Q: How does a nanobody grip a surface that mixes proline and aromatic rings with charges of both signs? The target is a pirin family protein from Pseudomonadota.

Target: MIHIHTSSSVPEGHHVRVNRLMPVPGLRNFDPFVLWDHFDISSGGFPAHPHRGFEAITYMFAGGMQHKDNLGNEGTVHAGGAQRFTAGRDIEHSEMPDQHAEGIQLWINLPQRQKLIAPSYQQVEKADIIETSENGIRTSHIVGKQGAIQLQTDVEYLDIHMQTGSSLQREIPSGMRGFIYVLQGELSLSQHRLSINQAALIELETSLVIKAHCEVHLMWCFGQPLHQPIFQHGPFVD

Starting nanobody: QVQLQESGGGLVQAGGSLRLSCAASGSVSSFDVMGWYRQAPGKQREFVAISAGGRLYYAGSVKGRFTISRDNAKNTVYLQMNSLEPEDTAVYYCNVYADFGRYWGQGTQVTVSA

The predicted pose of the binder on its target:
């Protein structure tokens, strides 16, 4: 089953607006995923704040994002790099642009048995992220079989660039559900046509065929559903 | 649209107390998360206390001295600040998550003199 959703511009952080796919009216979450924001900011940011009960990945397209937390981690992730924090029991952190920051914030729920695990942090550089190239399609592997970022849960998270006229046929890992999100260009998926800020939410499919009508930038985000209630209260997921 | 009105700031001597309030209004179904942040001159904004999902969160620097509470009938959040220190001097901002957005008040000044 395939459903199309368009992200919404919403206020976040301090002096920030993001393009949010979820949580919004009509799409509170998509198990195991609980938040998706495309940010592109030059001032403001995300002042020190607490989190609980999930894992988050910041994946960068441009500029740099400075992370500081109460575990003593401090670093700047730049274009092509990613950082993951595991809130688990708790974490307090800030995320501030290094003059400019464009990227994706993705939150993945933790199973109930893991919501009290100790917090942790991982940062990878562009050079640590495997990129594969085939038939006019370039794929960066953020999480998954070839992914550099480690999660507590089973996720396939890819950054995909398609040349005009290319066609991607890709299997969905068994049992996974998720979405593709268009950041640039226009594509066809089954009988659907998607463009910038649109996502195809996908469940009960075994593979996708994606056809690019121009140069396309999309994110591929699939994961094993946890089949557990999701209780989200702003920056906390219980 | 959410509107936030802070009150209760002012000048107080070290060891004193203040109580901040923030009334929230707007065309929303609920105010799920309500809290307080602060920003001292030349510093980044930081959380002070948050009420969310029946739980209370406090920054380490204020734990035991500050108490957050809510009046859900009035959509109002309070911050009782006791044993104030000069380091608590800042503009205090009400912050809420309502439906699917995050909103800030205009801030109220708290000044703690030695």
């Amino acid at each position: 089953m395939i459903h199309i959703h368009t992200s919404s511009s919403v206020p976040e952080g301090h002096h920030v607006r993001v393009n949010r796919l979820m949580p919004v009216p009509g799409l509170r979450n998509f198990d195991p995923f609980v938040l998706w924001d495309h940010f592109d900011i030059s001032s403001g940011g995300f002042p020190a704040h607490p989190h609980r009960g999930f894992e988050a990945i910041t994946y960068m397209f441009a500029g740099g994002m400075q992370h500081k937390d109460n575990l003593g981690n401090e670093g700047t992730v730049h274009a092509g790099g990613a950082q993951r924090f595991t809130a688990g029991r708790d974490i307090e952190h800030s995320e501030m642009p290094d003059q400019h920051a464009e990227g994706i914030q993705l939150w993945i729920n933790l199973p109930q048995r893991q919501k009290l695990i100790a917090p942790s942090y991982q940062q990878v550089e562009k050079a640590d992220i495997i990129e594969t190239s085939e038939n006019g399609i370039r794929t960066s592997h953020i999480v998954g079989k070839q992914g550099a970022i480690q999660l507590q849960t089973d996720v396939e998270y890819l950054d995909i660039h398609m040349q005009t006229g290319s066609s991607l046929q890709r299997e969905i890992p068994s049992g996974m559900r998720g979405f593709i999100y268009v950041l640039q260009g226009e594509l066809s998926l089954s009988q659907h046509r998607l463009s910038i800020n649109q996502a195809a939410l996908i469940e009960l499919e075994t593979s996708l065929v994606i056809k690019a009508h121009c140069e396309v930038h999309l994110m591929w985000c699939f994961g094993q559903p946890l089949h557990q209630p999701i209780f989200q209260h702003g920056p906390f997921v219980d | 649209q959410v509107q936030l009105q802070e009150s209760g700031g002012g000048l107080v001597q070290a060891g004193g107390s203040l109580r901040l309030s923030c009334a929230a209004s707007g065309s929303v179904s609920s105010f799920d998360v309500m809290g307080w942040y602060r920003q001292a001159p030349g510093k980044q904004r930081e959380f002070v206390a948050i009420s969310a999902g029946g739980r209370l969160y406090y920054a380490g620097s204020v734990k035991g001295r500050f108490t957050i509470s809510r009046d859900n009938a009035k959509n109002t959040v309070y911050l009782q600040m006791n044993s104030l220190e000069p380091e608590d001097t800042a503009v205090y901002y009400c912050n809420v998550y309502a439906d699917f957005g995050r909103y800030w008040g205009q801030g109220t000044q708290v000044t703690v003199s030695a």

A: It has to cover the rings while accommodating the charges, using both CDR loops and framework. All structures and binding outcomes here are computed predictions, not measurements. Numbering is sequential along each chain, rather than an antibody scheme.

Q: What does G53A do in CDR2?

A: Predicted affinity is about the same. The added methyl rests against the target's His233, which glycine only grazed, but the binder's Asp32 loses its hydrogen bond to that histidine. The mutation is not kept.

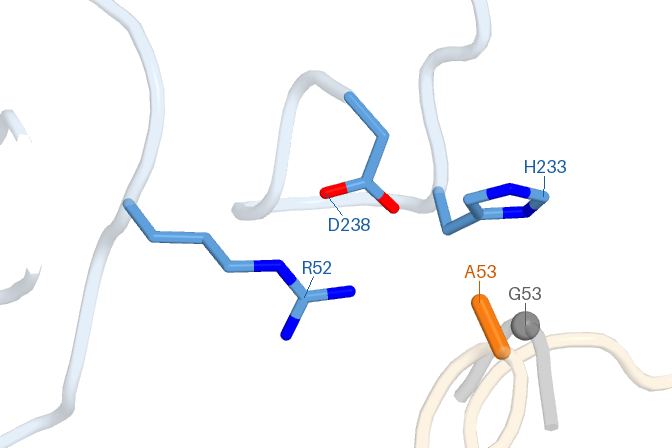
G53A near target His233, with old side chains gray, new ones orange and target residues blue. Each close-up shows one of several predicted models, with close polar atoms joined by dashes; the discussion ignores those that don't recur across predictions.

Q: And A52S+Y57R+Y97P?

A: Computed binding drops sharply, and no reliable pose emerges. The binder's Ala52 and Tyr57 had covered target Phe236, and its Tyr97 lay against Gly234 and Pro235. Disturbing both patches may be too much.

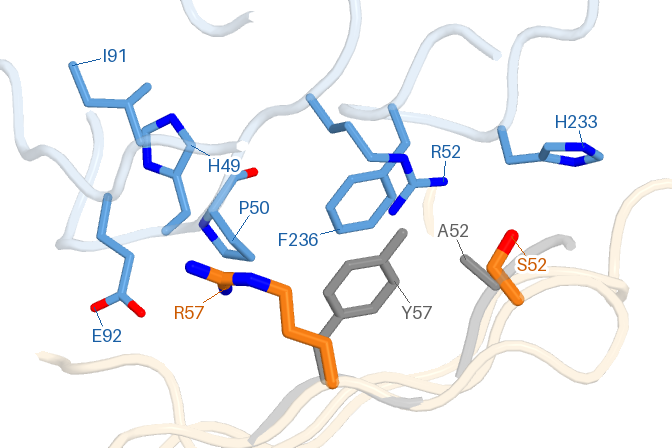
Y57R and A52S, laid onto the earlier pose, near target Arg52, Glu92 and Phe236.

Q: What about R55G+Y97M+R102K?

A: Computed binding holds level, so the starting design stays. Gly55 removes a positive charge beside target Arg52, along with the contact there. Met97 reaches Gly234 but not Pro235, while Lys102 keeps the salt bridge to Glu12 and adds a backbone hydrogen bond to Pro11. Gains and losses may cancel.

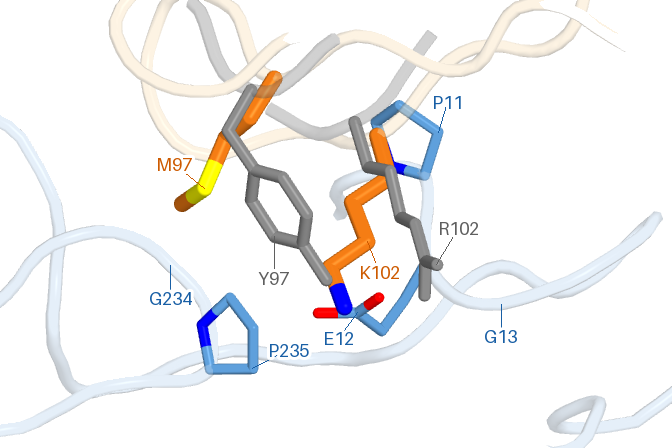
R102K and Y97M near target Pro11, Glu12, Gly234 and Pro235.

Q: How does Y57R fare alone?

A: The calculation is indifferent, and it is set aside. This CDR2 tyrosine hydrogen-bonded to target Arg52 and touched Phe236. Arginine instead lies along Pro50 and Asp90 and forms a salt bridge with Glu92, apparently an even trade.

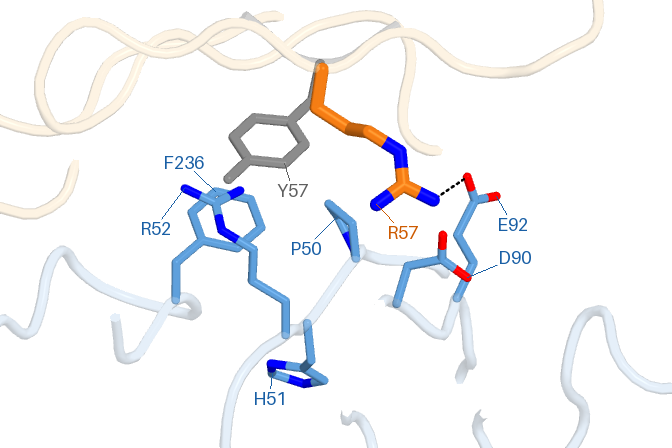
Y57R among target Pro50, Arg52, Asp90, Glu92 and Phe236.

Q: What happens with G53H?

A: Predicted affinity is essentially unchanged, so glycine stays. The new histidine hydrogen-bonds to target His233, while the binder's Tyr57 loses some contact with Arg52. As with alanine, reaching His233 from here brings no net gain.

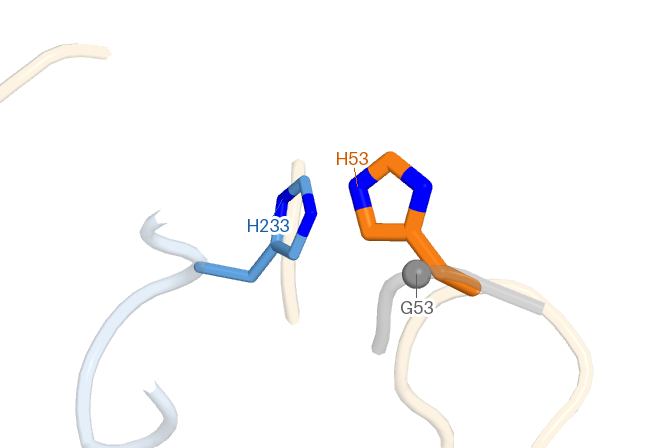
G53H beside target His233.

Q: And R102Y in CDR3?

A: This candidate is a better predicted binder and becomes the best design so far. Tyrosine gives up the salt bridge to target Glu12 but still lies against it, and framework residues Tyr37 and Phe47 gain contacts with target Pro47 and Ala48. An exposed ion pair may be worth less than a closer overall fit.

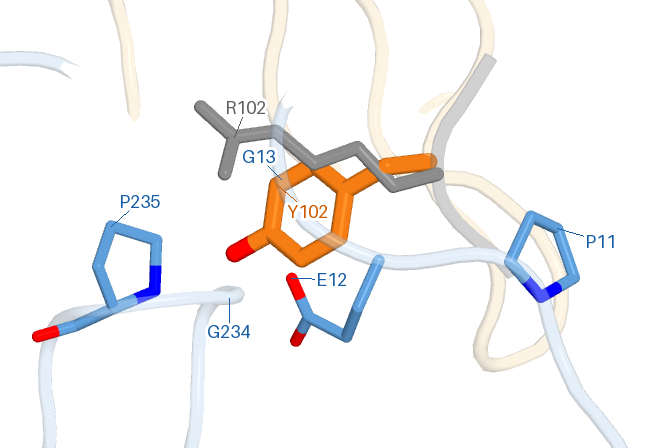
R102Y near target Pro11, Glu12 and Gly13.

Q: What does I50L+Y57F+Y102N do to that design?

A: Predicted affinity is lower. Leu50 adds contact with target Phe236, and Asn102 makes a backbone hydrogen bond to Pro11. However, Phe57 lacks the hydroxyl and loses the bond to Arg52, and the binder's Phe47 leaves Ala48. The cost cannot be assigned to one mutation.

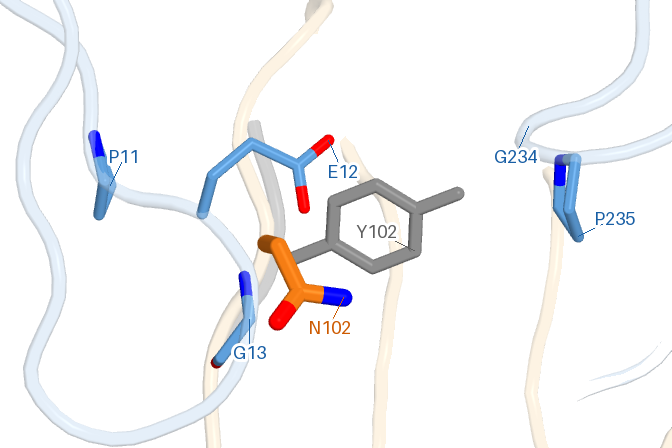
Y102N near target Pro11, Glu12 and Gly13.

Q: How about Y97D?

A: Computed binding barely moves, and Tyr97 stays. Aspartate gives up the ring's contact with target Gly234 and sits near the like-charged Glu12. The binder's Tyr102 spreads onto Pro11 and Gly13, which may compensate.

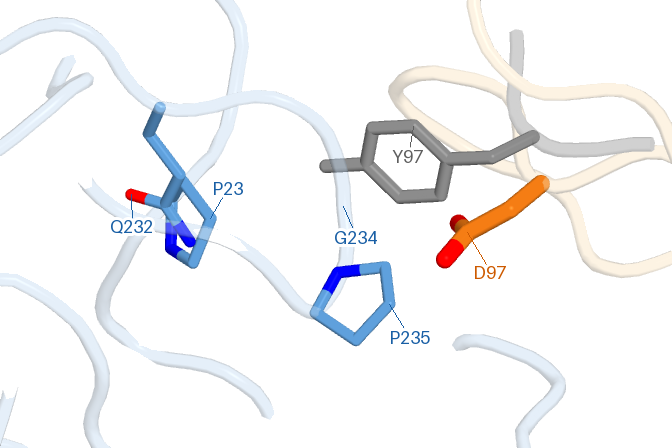
Y97D near target Gly234 and Pro235.

Q: And D32G+Y57W+Y102W?

A: The calculation disfavors it. Gly32 in CDR1 loses the hydrogen bond to target His233, and Trp57 still touches Arg52 and Phe236 but makes no hydrogen bond. Trp102 extends to Gly234 and Pro235, yet the extra ring surface apparently cannot offset the losses.

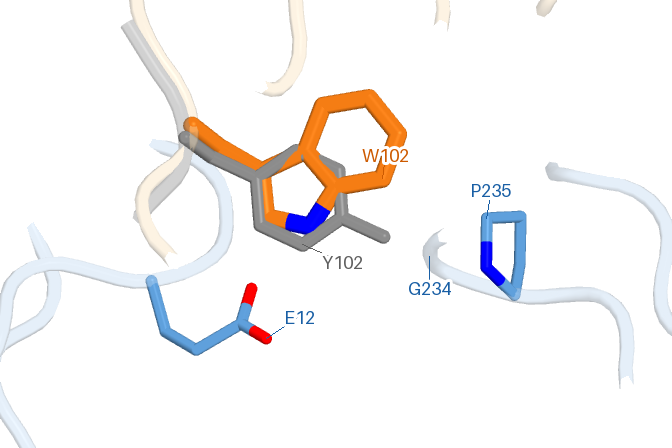
Y102W near target Glu12, Gly234 and Pro235.

Q: What comes of D32R+G53Y+Y97L?

A: It is a far poorer predicted binder, with no dependable placement on the target. The binder's Asp32 bonded to His233, Gly53 skimmed it, and Tyr97 touched the adjacent Gly234. Two much larger side chains around that histidine could crowd it.

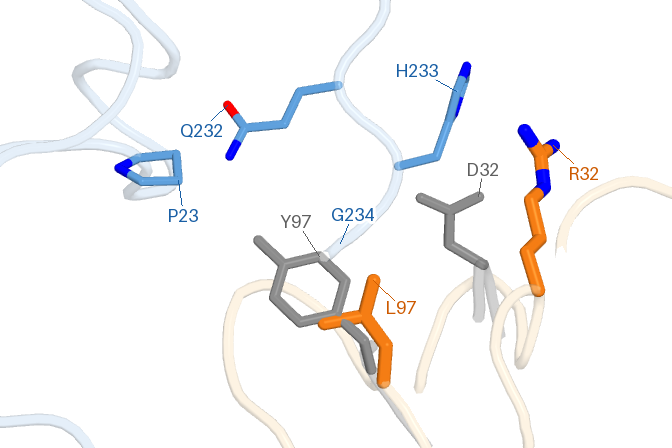
D32R and Y97L near target His233 and Gly234.

Q: What about A52I+Y97E+Y102K?

A: Predicted affinity is much lower, and the pose is too uncertain to read. Branched isoleucine may not fit where the binder's Ala52 met target Phe236, and two charges replace the rings that touched Gly234 and Glu12.

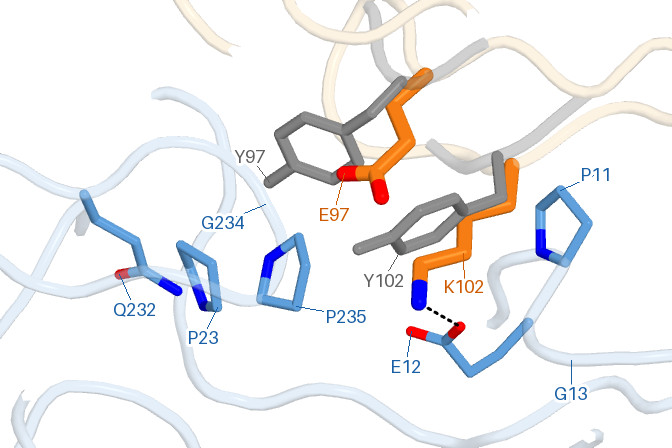
Y102K and Y97E near target Glu12, Gly234 and Pro235.

Q: And I50K+G53L+Y102I?

A: Computed binding falls steeply, again without a trustworthy pose. Lysine puts a charge where the binder's Ile50 touched target Pro50, a plausible penalty. Added bulk near His233 and the loss of the ring against Glu12 could also contribute.

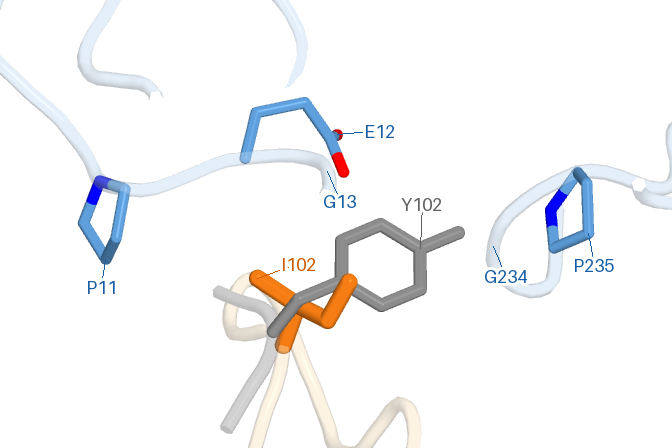
Y102I near target Pro11, Glu12 and Gly13.

Q: How does Y57R+F100T+Y102M fare?

A: Predicted affinity is higher, and all three mutations carry forward into the best design so far. Arg57 trades target Arg52 and Phe236 for Pro50 and a salt bridge with Glu92. Met102 lies over Glu12 and Gly13, with a backbone hydrogen bond to Pro11. Thr100 abandons phenylalanine's contacts with Pro23, Val24, Pro25 and Arg28, while the binder's Asp99 moves against Pro25. CDR3 may be settling differently, but no single mutation can take the credit, and Y57R alone was neutral earlier.

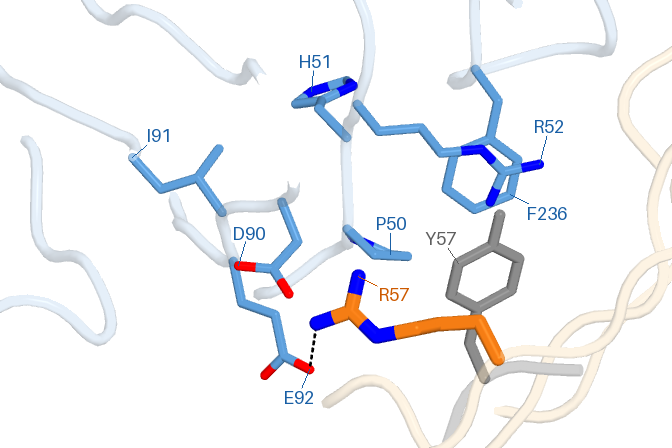
Y57R among target Pro50, Arg52, Glu92 and Phe236.

Q: What does D32F do from there?

A: The calculation strongly disfavors it. Aspartate's hydrogen bond to target His233 disappears, phenylalanine finds no lasting partner, and the binder's Ile50 shifts from Pro235 to Pro50. A small polar group seems to suit this spot, though G53A lost the same bond harmlessly, so the bond alone does not explain the drop.

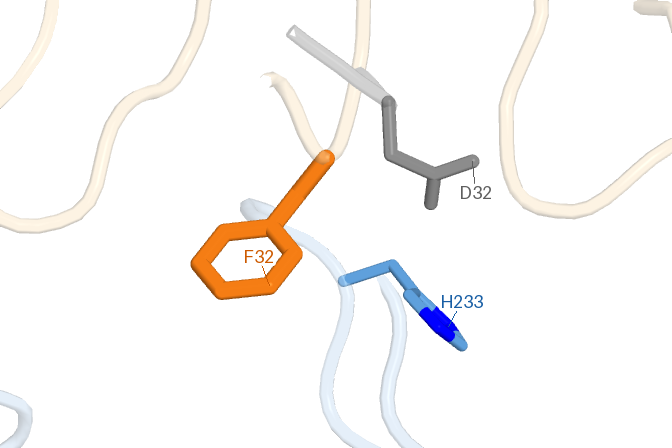
D32F beside target His233.

Q: And M102R?

A: Computed binding goes down. Arginine keeps the backbone bond to target Pro11 and restores the salt bridge with Glu12, but loses methionine's contact with Gly13. As with R102Y, an uncharged side chain seems to serve better than arginine's ion pair.

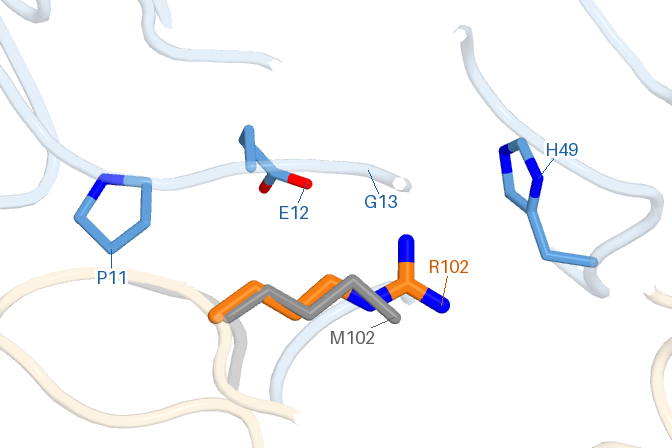
M102R near target Pro11, Glu12 and Gly13.

Q: What about S29Y+Y58A+D99Y?

A: This candidate is a much poorer predicted binder. Tyr29 reaches target Pro25, and Tyr99 covers Pro23, Val24, Pro25 and Arg28. But Asp99's salt bridge to Arg28 is gone, Ala58 loses a faint touch on Glu92, and the binder's Tyr97 leaves Pro235. The lost charge pair may matter, though it is not isolated.

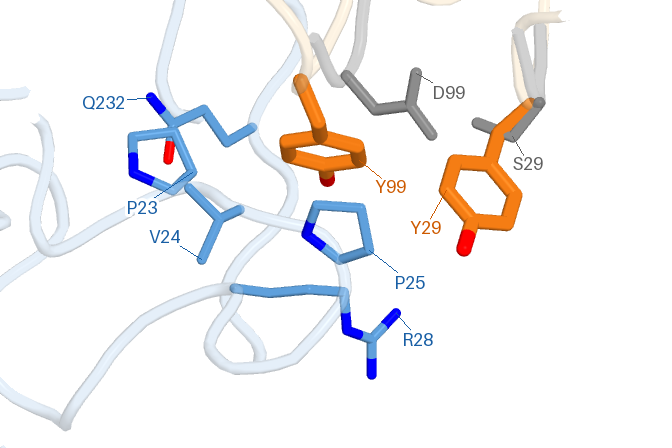
D99Y and S29Y near target Pro23, Val24, Pro25 and Arg28.

Q: Which design comes out best overall?

A: The one carrying Y57R+F100T+R102M relative to the start. Its predicted affinity is far higher, and its modelled interface is moderately confident.

Final nanobody: QVQLQESGGGLVQAGGSLRLSCAASGSVSSFDVMGWYRQAPGKQREFVAISAGGRLRYAGSVKGRFTISRDNAKNTVYLQMNSLEPEDTAVYYCNVYADTGMYWGQGTQVTVSA

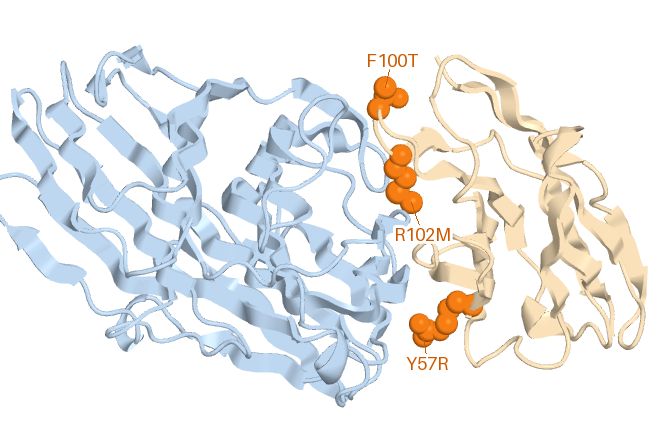
The final complex, with the target pale blue, the binder pale orange and side chains that differ from the start as orange spheres.

Q: What does this target want from a binder?

A: The predictions favor small, polar Asp32 at target His233, and uncharged Met102 along Pro11 to Gly13, where tyrosine also outperforms arginine. The favored design pairs Arg57 with target Glu92 and Asp99 with Arg28, and has a small threonine at 100, though these are favored only in combination. Its nonpolar Val33, Ile50 and Ala52 cover the target's His233 to Phe236 stretch, helped by the more replaceable Tyr97.

The framework contributes too, although it is never varied: Tyr37, Arg45, Phe47 and Trp104 hold target Gly13, His14 and Pro47 to Pro50, with Phe47 bonding backbone to backbone with Ala48.

The calculation argues against phenylalanine at 32 and arginine at 102 and, less certainly, against a charge at 50 or changes at 52. Extra aromatic bulk or another salt bridge does not by itself mean better predicted binding.